The target is a 2Fe-2S ferredoxin from Pseudomonadota.

Target sequence: MPTVRVLPHPHLCPTGVNFESKPGQSLCDALLAAGVPLEHACEKVAACATCHVYIRQGGASVPPSNDLEEDQLDSAWALQADSRLACCVKLGDTDLLIEIPKHSRNHAREHG

Starting antibody Fv: VH: QITLKESGPTLVKPTQTLTLTCTVSGFSLTDYNVHWIRQPPGKALEWLGVISSDGSTDYNAAFMSRLTITKDNSKNQVVLTMNNMDPVDTATYYCARTPTGQIYFDYWGQGTLVTVSS VL: DIQMTQSPSSLSASVGDRVTITCKASQDVYIFLAWYQQKPGKAPKLLIYDSSRRFTGVPDRFSGSGYGTDFTFTISSLQPEDIATYFCQQDLNYPLTFGQGTKLEIK

A model of the two together, with the target as the first chain:
Amino acid sequence: MPTVRVLPHPHLCPTGVNFESKPGQSLCDALLAAGVPLEHACEKVAACATCHVYIRQGGASVPPSNDLEEDQLDSAWALQADSRLACCVKLGDTDLLIEIPKHSRNHAREHG
Amino acid sequence: QITLKESGPTLVKPTQTLTLTCTVSGFSLTDYNVHWIRQPPGKALEWLGVISSDGSTDYNAAFMSRLTITKDNSKNQVVLTMNNMDPVDTATYYCARTPTGQIYFDYWGQGTLVTVSS
Amino acid sequence: DIQMTQSPSSLSASVGDRVTITCKASQDVYIFLAWYQQKPGKAPKLLIYDSSRRFTGVPDRFSGSGYGTDFTFTISSLQPEDIATYFCQQDLNYPLTFGQGTKLEIK
Repeated sequence: MPTVRVLPHPHLCPTGVNFESKPGQSLCDALLAAGVPLEHACEKVAACATCHVYIRQGGASVPPSNDLEEDQLDSAWALQADSRLACCVKLGDTDLLIEIPKHSRNHAREHG
Repeated sequence: QITLKESGPTLVKPTQTLTLTCTVSGFSLTDYNVHWIRQPPGKALEWLGVISSDGSTDYNAAFMSRLTITKDNSKNQVVLTMNNMDPVDTATYYCARTPTGQIYFDYWGQGTLVTVSS
Repeated sequence: DIQMTQSPSSLSASVGDRVTITCKASQDVYIFLAWYQQKPGKAPKLLIYDSSRRFTGVPDRFSGSGYGTDFTFTISSLQPEDIATYFCQQDLNYPLTFGQGTKLEIK
């Protein structure tokens, strides 16, 4: 089973987390299910950049970003070449290494 | 108690095939990955390859043409086969395991010295 | 392949001293670095994983830190039983690679 390794994040997963990937599942849903409360203010439809992550390894195995995702990424904090919106990333059959940015643009509180 | 133990010949002649067996206890080969690592005398450790819990293998490209790792889950055995041995392959050979989802070695066997000479 | 370079290659210290060993990766390995202790004639033992996390049963005088390419292993107060060779290992990518080791002696 391919795995997703998530690098430590001081608030969301202080020691990191590893979990088995389920092909076809969105990365955002997989992170939430693994106990990583990633922001997703736009309800995972690429309408904001709150679910911004870096795909440090394995990005070639996921579909490339489209124009909608790229437009929203333009507002992301600390944008990098491997930046993606987790809600737009479908898990494949290869291992992924994920880093969550230490800071994000907060457009609204997720649960009020 | 978690243990791994390497067994097999300690002396092989050049061109012969080395076969080593790692016998494990205290965990299931269906839940952990087992690796082979060697240490030539006075030198750094060299990773040879792994057999994963699901039976898939990965090999160091430097050895993959002459290296095979197999296992028998019911016998708790992992087997290293290395063809065409050469005196430079003289080393202590270890088996070691990795925790699920990680690739650092939490438990090692005691190692077995294999000398390759005429 | 990711090369791991340790320094120093050998080290002599007194009981009670603070000992520091460094490990440098040829490329970013994030947190994926482990430290092992190997006593003469014995297999390596895991001390530190994920750069800074102490393995079960490892005394708290052993610690690690670092991120990316530069990593540090520290023994806060050297004990006589700590005579060994210490290795770092990156566990980001296959092939897994090890530092050449630091031999620690008591003066």

Every structure here is predicted, and every binding outcome is computed from those structures rather than measured.

The first variant makes the change LC D91W in CDR-L3 (LC is the binder's light chain and HC its heavy chain, each numbered sequentially). The starting design, our initial baseline, cannot be placed reliably on the target, so LC Asp91 has no assignable contacts. Trading this small acid for a bulky aromatic ranks worse. The variant's placement is also uncertain, leaving no structural explanation.

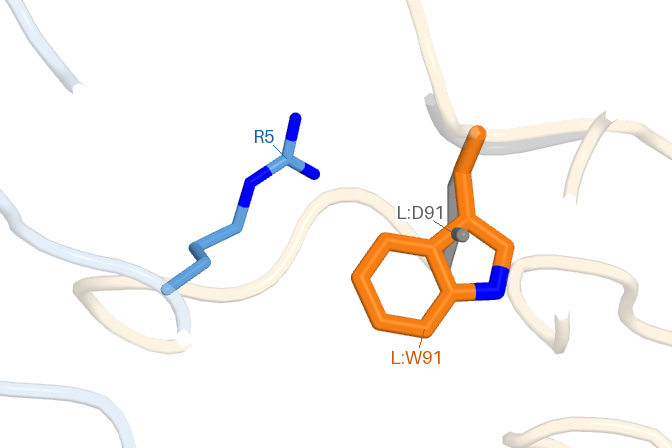
LC D91W near target Arg5, with the old side chain in gray, the new one in orange and target residues in blue. Throughout, dashed lines are the polar contacts of just the one model drawn; some don't hold up in repeat predictions, and the text doesn't count them.

Next, HC S52Y puts a ring into CDR-H2 while LC N93L makes a CDR-L3 position hydrophobic. Neither original residue has a known partner. The pair is computed to be unfavorable. No dependable binding mode emerges, and the two effects cannot be separated.

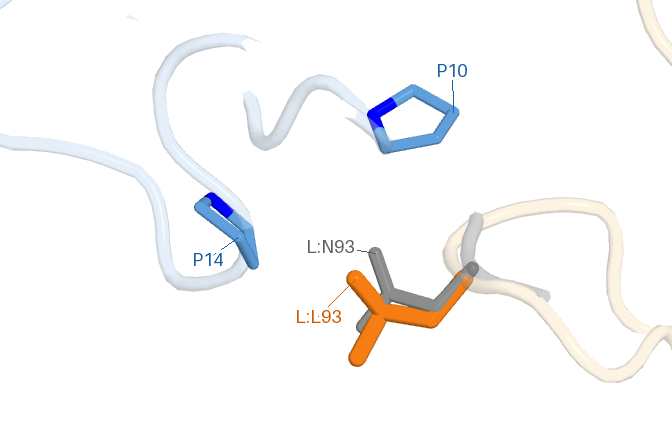
LC N93L near target Pro10 and Pro14, with the old binder overlaid on the new pose.

LC Y30F removes the hydroxyl from a CDR-L1 tyrosine whose contacts are undefined. Predicted affinity falls. With the complex still unresolved, we cannot say what the hydroxyl contributes.

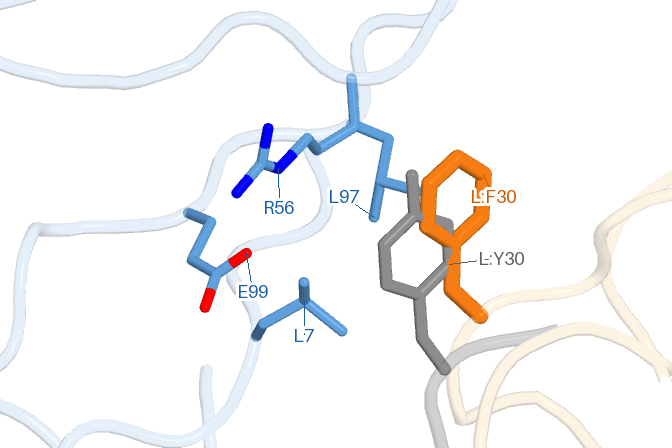
LC Y30F with target Leu7, Arg56, Leu97 and Glu99.

One position along, LC I31R replaces a branched hydrophobic residue with a long, positively charged one. The predicted effect is negative, and there are no trustworthy contacts to explain it.

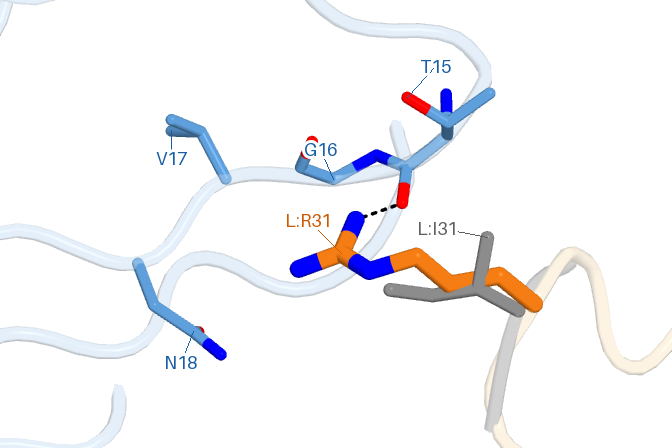
LC I31R near target Thr15, Gly16, Val17 and Asn18, with the old binder overlaid on the new pose.

In CDR-H2, HC D54I exchanges a carboxylate for a hydrocarbon side chain. This variant ranks worse, and its position on the target remains doubtful.

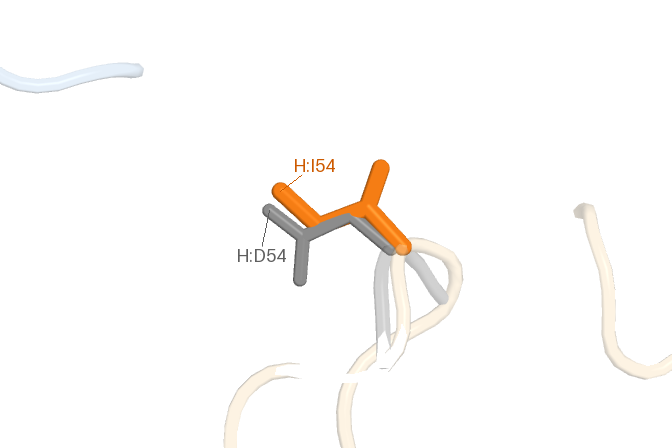
HC D54I, with the old binder overlaid on the new pose and no target residue close enough to draw.

LC R53F in CDR-L2 comes together with LC N93D in CDR-L3, removing a positive charge and adding a negative one. Predicted affinity falls. Without a credible complex, neither change can be singled out.

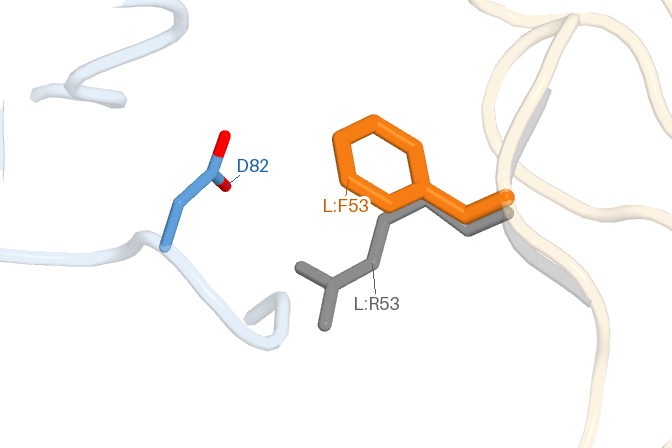
LC R53F near target Asp82, with the old binder overlaid on the new pose.

LC F32V shrinks a CDR-L1 aromatic to a small branched side chain. The change is computed to be unfavorable. Lost packing surface is a possible cause, though the model is too uncertain to show it.

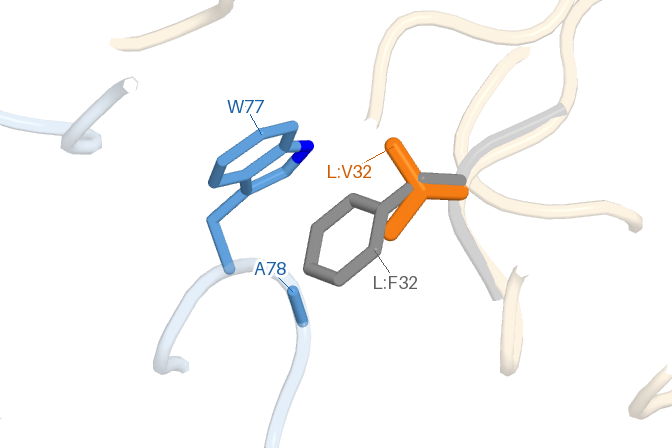
LC F32V near target Trp77 and Ala78, with the old binder overlaid on the new pose.

LC Y30W gives CDR-L1 a larger ring system in place of its tyrosine. It ranks worse than the baseline, again without settling into a reliable orientation.

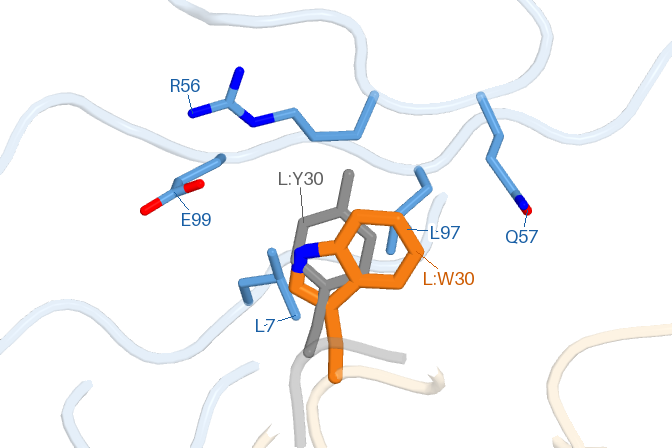
LC Y30W with target Leu7, Arg56, Gln57, Leu97 and Glu99.

At the same position, LC Y30Q drops the ring but keeps the ability to form hydrogen bonds. The predicted effect is negative. The contacts remain unknown, but tyrosine now outranks phenylalanine, tryptophan and glutamine, suggesting that both its shape and its hydroxyl matter.

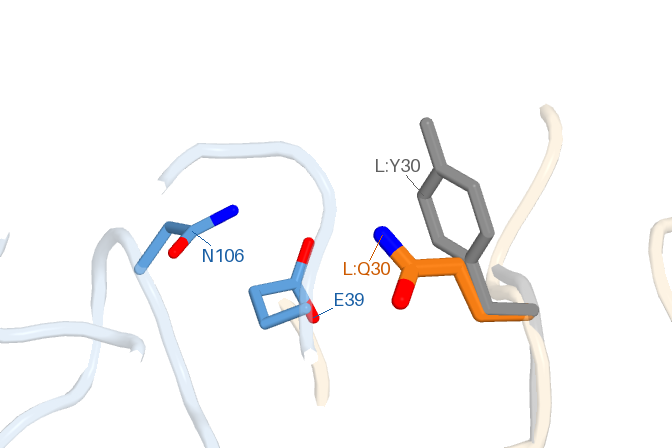
LC Y30Q near target Glu39 and Asn106, with the old binder overlaid on the new pose.

LC F32T and LC D91T put small, polar threonines in place of an aromatic in CDR-L1 and an acid in CDR-L3. Together they are computed to be unfavorable. The placement is too tentative to reveal why.

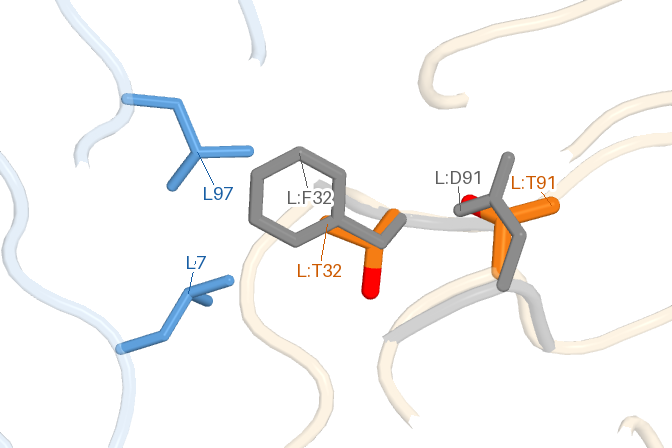
LC F32T and LC D91T near target Leu7 and Leu97, with the old binder overlaid on the new pose.

HC D54K reverses a charge in CDR-H2, and HC G101L adds a side chain to CDR-H3. Neither old residue has established contacts. Predicted affinity rises, and this variant becomes the baseline.

The model now gives an interface we can read. HC Leu101 rests against target Thr3, Asn18 and Glu20, all in strands, and its backbone forms a hydrogen bond with target Asn18. HC Lys54 makes no consistent contact. Leucine plausibly covers strand surface that glycine cannot reach and may also make the loop less flexible, although this variant alone cannot divide the credit.

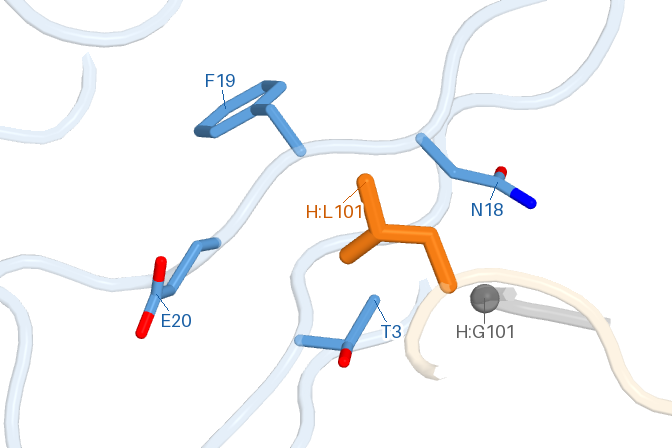
HC G101L with target Thr3, Asn18, Phe19 and Glu20.

HC K54D then returns that unengaged lysine to aspartate, keeping HC Leu101. The predicted effect is positive, and the baseline moves to this variant. HC Asp54 forms a hydrogen bond with the backbone of target Met1. A carboxylate can accept such a bond while lysine and isoleucine side chains cannot, which may explain why aspartate outranks both. The baseline now differs from the start only by HC G101L, so the earlier predicted gain can be assigned to the leucine.

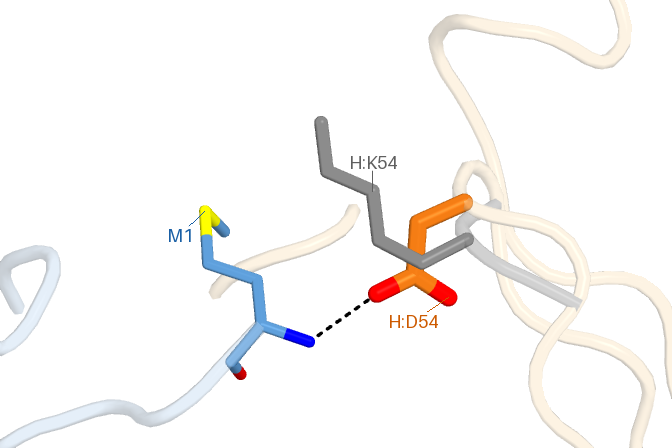
HC K54D with target Met1.

LC Y30R changes a tyrosine that, in this baseline, lies against target Leu7, Arg56 and Leu97. Predicted affinity falls sharply. The binder no longer has a dependable placement. Arginine probably suits the two leucines less well than a flat ring does, and it would bring a positive charge close to target Arg56. A snug, partly polar site would also fit the preference for tyrosine over the three earlier replacements.

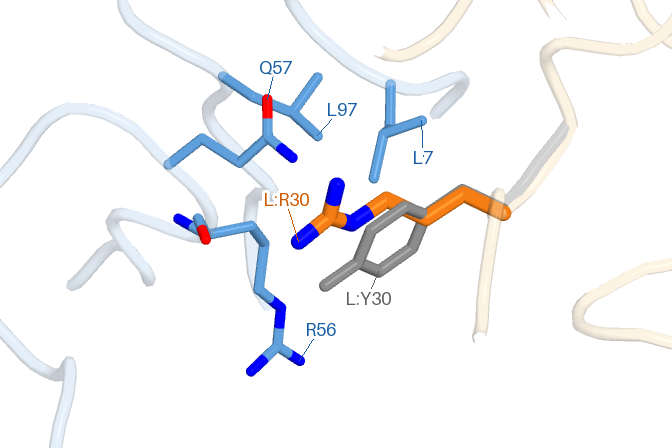
LC Y30R overlaid on the baseline pose, with target Leu7, Arg56, Gln57 and Leu97.

In CDR-L3, LC N93Y replaces an asparagine that is hydrogen-bonded to target Gln57. The variant ranks far worse. Its orientation becomes uncertain, so no new contacts can be assigned. The likely problem is that a large ring cannot reproduce the short amide's bonding geometry. The earlier variants with leucine and aspartate here are consistent with a preference for asparagine, though each carries a second change.

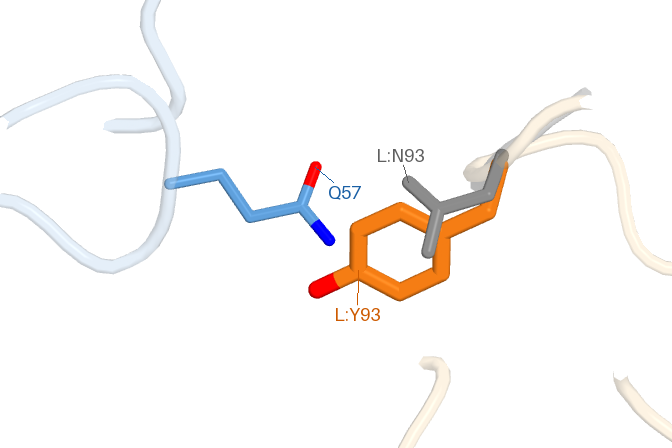
LC N93Y overlaid on the baseline pose, with target Gln57.

LC R53Y alters the CDR-L2 arginine that sits against Thr15, in a loop of the target. The change is computed to be unfavorable. LC Tyr53 only grazes target Pro14 and Thr15, suggesting that the flexible arginine settles against this loop more readily than a rigid ring does. The paired variant containing LC R53F points the same way.

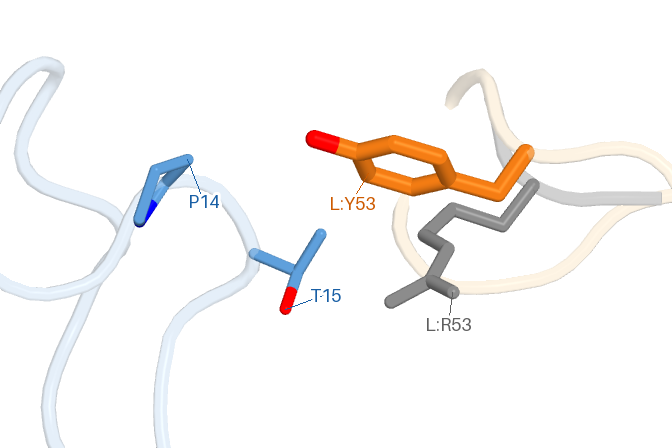
LC R53Y with target Pro14 and Thr15.

LC D91Y and LC L92W place two large aromatics side by side in CDR-L3. Both original residues form hydrogen bonds to target Arg5 through their backbones, and LC Leu92 also leans on target Gln57. The predicted effect is strongly negative, and the model loses its defined binding mode. Backbone bonds depend on loop shape, which the added bulk may distort. That would fit the result for LC D91W, but the share of each change here is unknown.

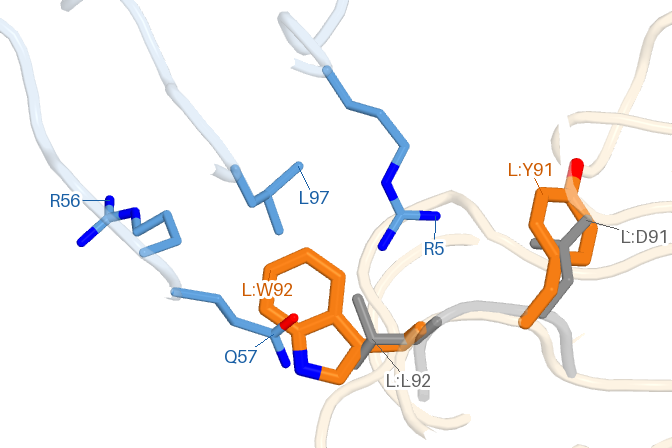
LC D91Y and LC L92W overlaid on the baseline pose, with target Arg5, Arg56, Gln57 and Leu97.

In CDR-H3, HC I103R replaces an isoleucine that only brushes target Arg5. Predicted affinity rises, and the change is kept. HC Arg103 forms a salt bridge with Asp95 in a target loop, an interaction isoleucine cannot make. It also sits near the like charge of target Arg5, so the attraction apparently outweighs that repulsion.

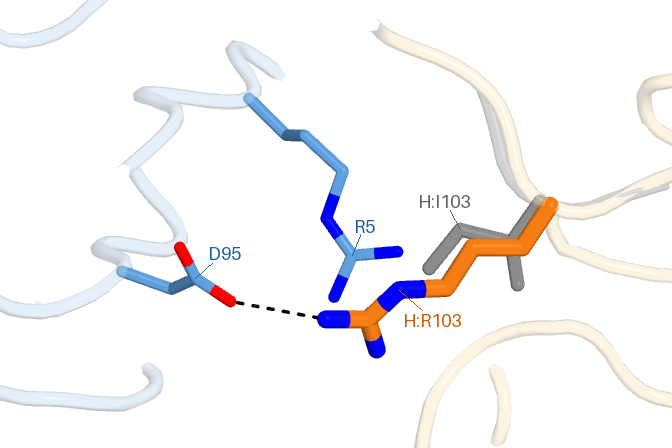
HC I103R with target Arg5 and Asp95.

This last variant is the best overall. It differs from the start by HC G101L and HC I103R and ranks far better, with moderate confidence in its predicted interface.

Final sequence: VH: QITLKESGPTLVKPTQTLTLTCTVSGFSLTDYNVHWIRQPPGKALEWLGVISSDGSTDYNAAFMSRLTITKDNSKNQVVLTMNNMDPVDTATYYCARTPTLQRYFDYWGQGTLVTVSS VL: DIQMTQSPSSLSASVGDRVTITCKASQDVYIFLAWYQQKPGKAPKLLIYDSSRRFTGVPDRFSGSGYGTDFTFTISSLQPEDIATYFCQQDLNYPLTFGQGTKLEIK

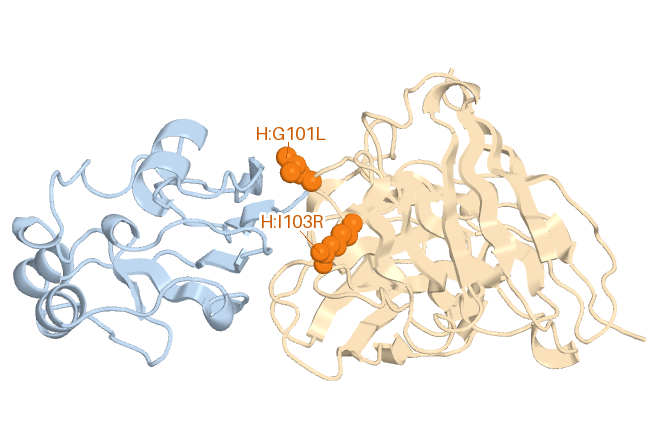
The whole final complex, with the target in pale blue, the binder in pale orange and the side chains from HC G101L and HC I103R as orange spheres.

Against this ferredoxin, the predictions favor a binder that covers the exposed strands and makes polar contacts with the neighboring loops. On the heavy chain, that means a hydrophobic side chain like HC Leu101, which in the final model lies over target Thr3, Asn18 and Phe19, and a long positive one like HC Arg103 to reach target Asp95. HC Gln102 adds a hydrogen bond to target Asn18, and HC Asp54 supplies an acceptor for the backbone of target Met1.

On the light chain, the predictions favor keeping the aromatics LC Tyr30 and LC Phe32 over target Leu7 and Leu97, hydrophobic LC Ile31 against target Pro8, and flexible LC Arg53 against target Thr15. LC Asp91, Leu92 and Asn93 provide the backbone bonds to target Arg5 and the contacts with target Gln57. The changes most worth avoiding are those with the largest predicted losses: arginine in place of LC Tyr30, and bulky aromatics in this stretch of CDR-L3.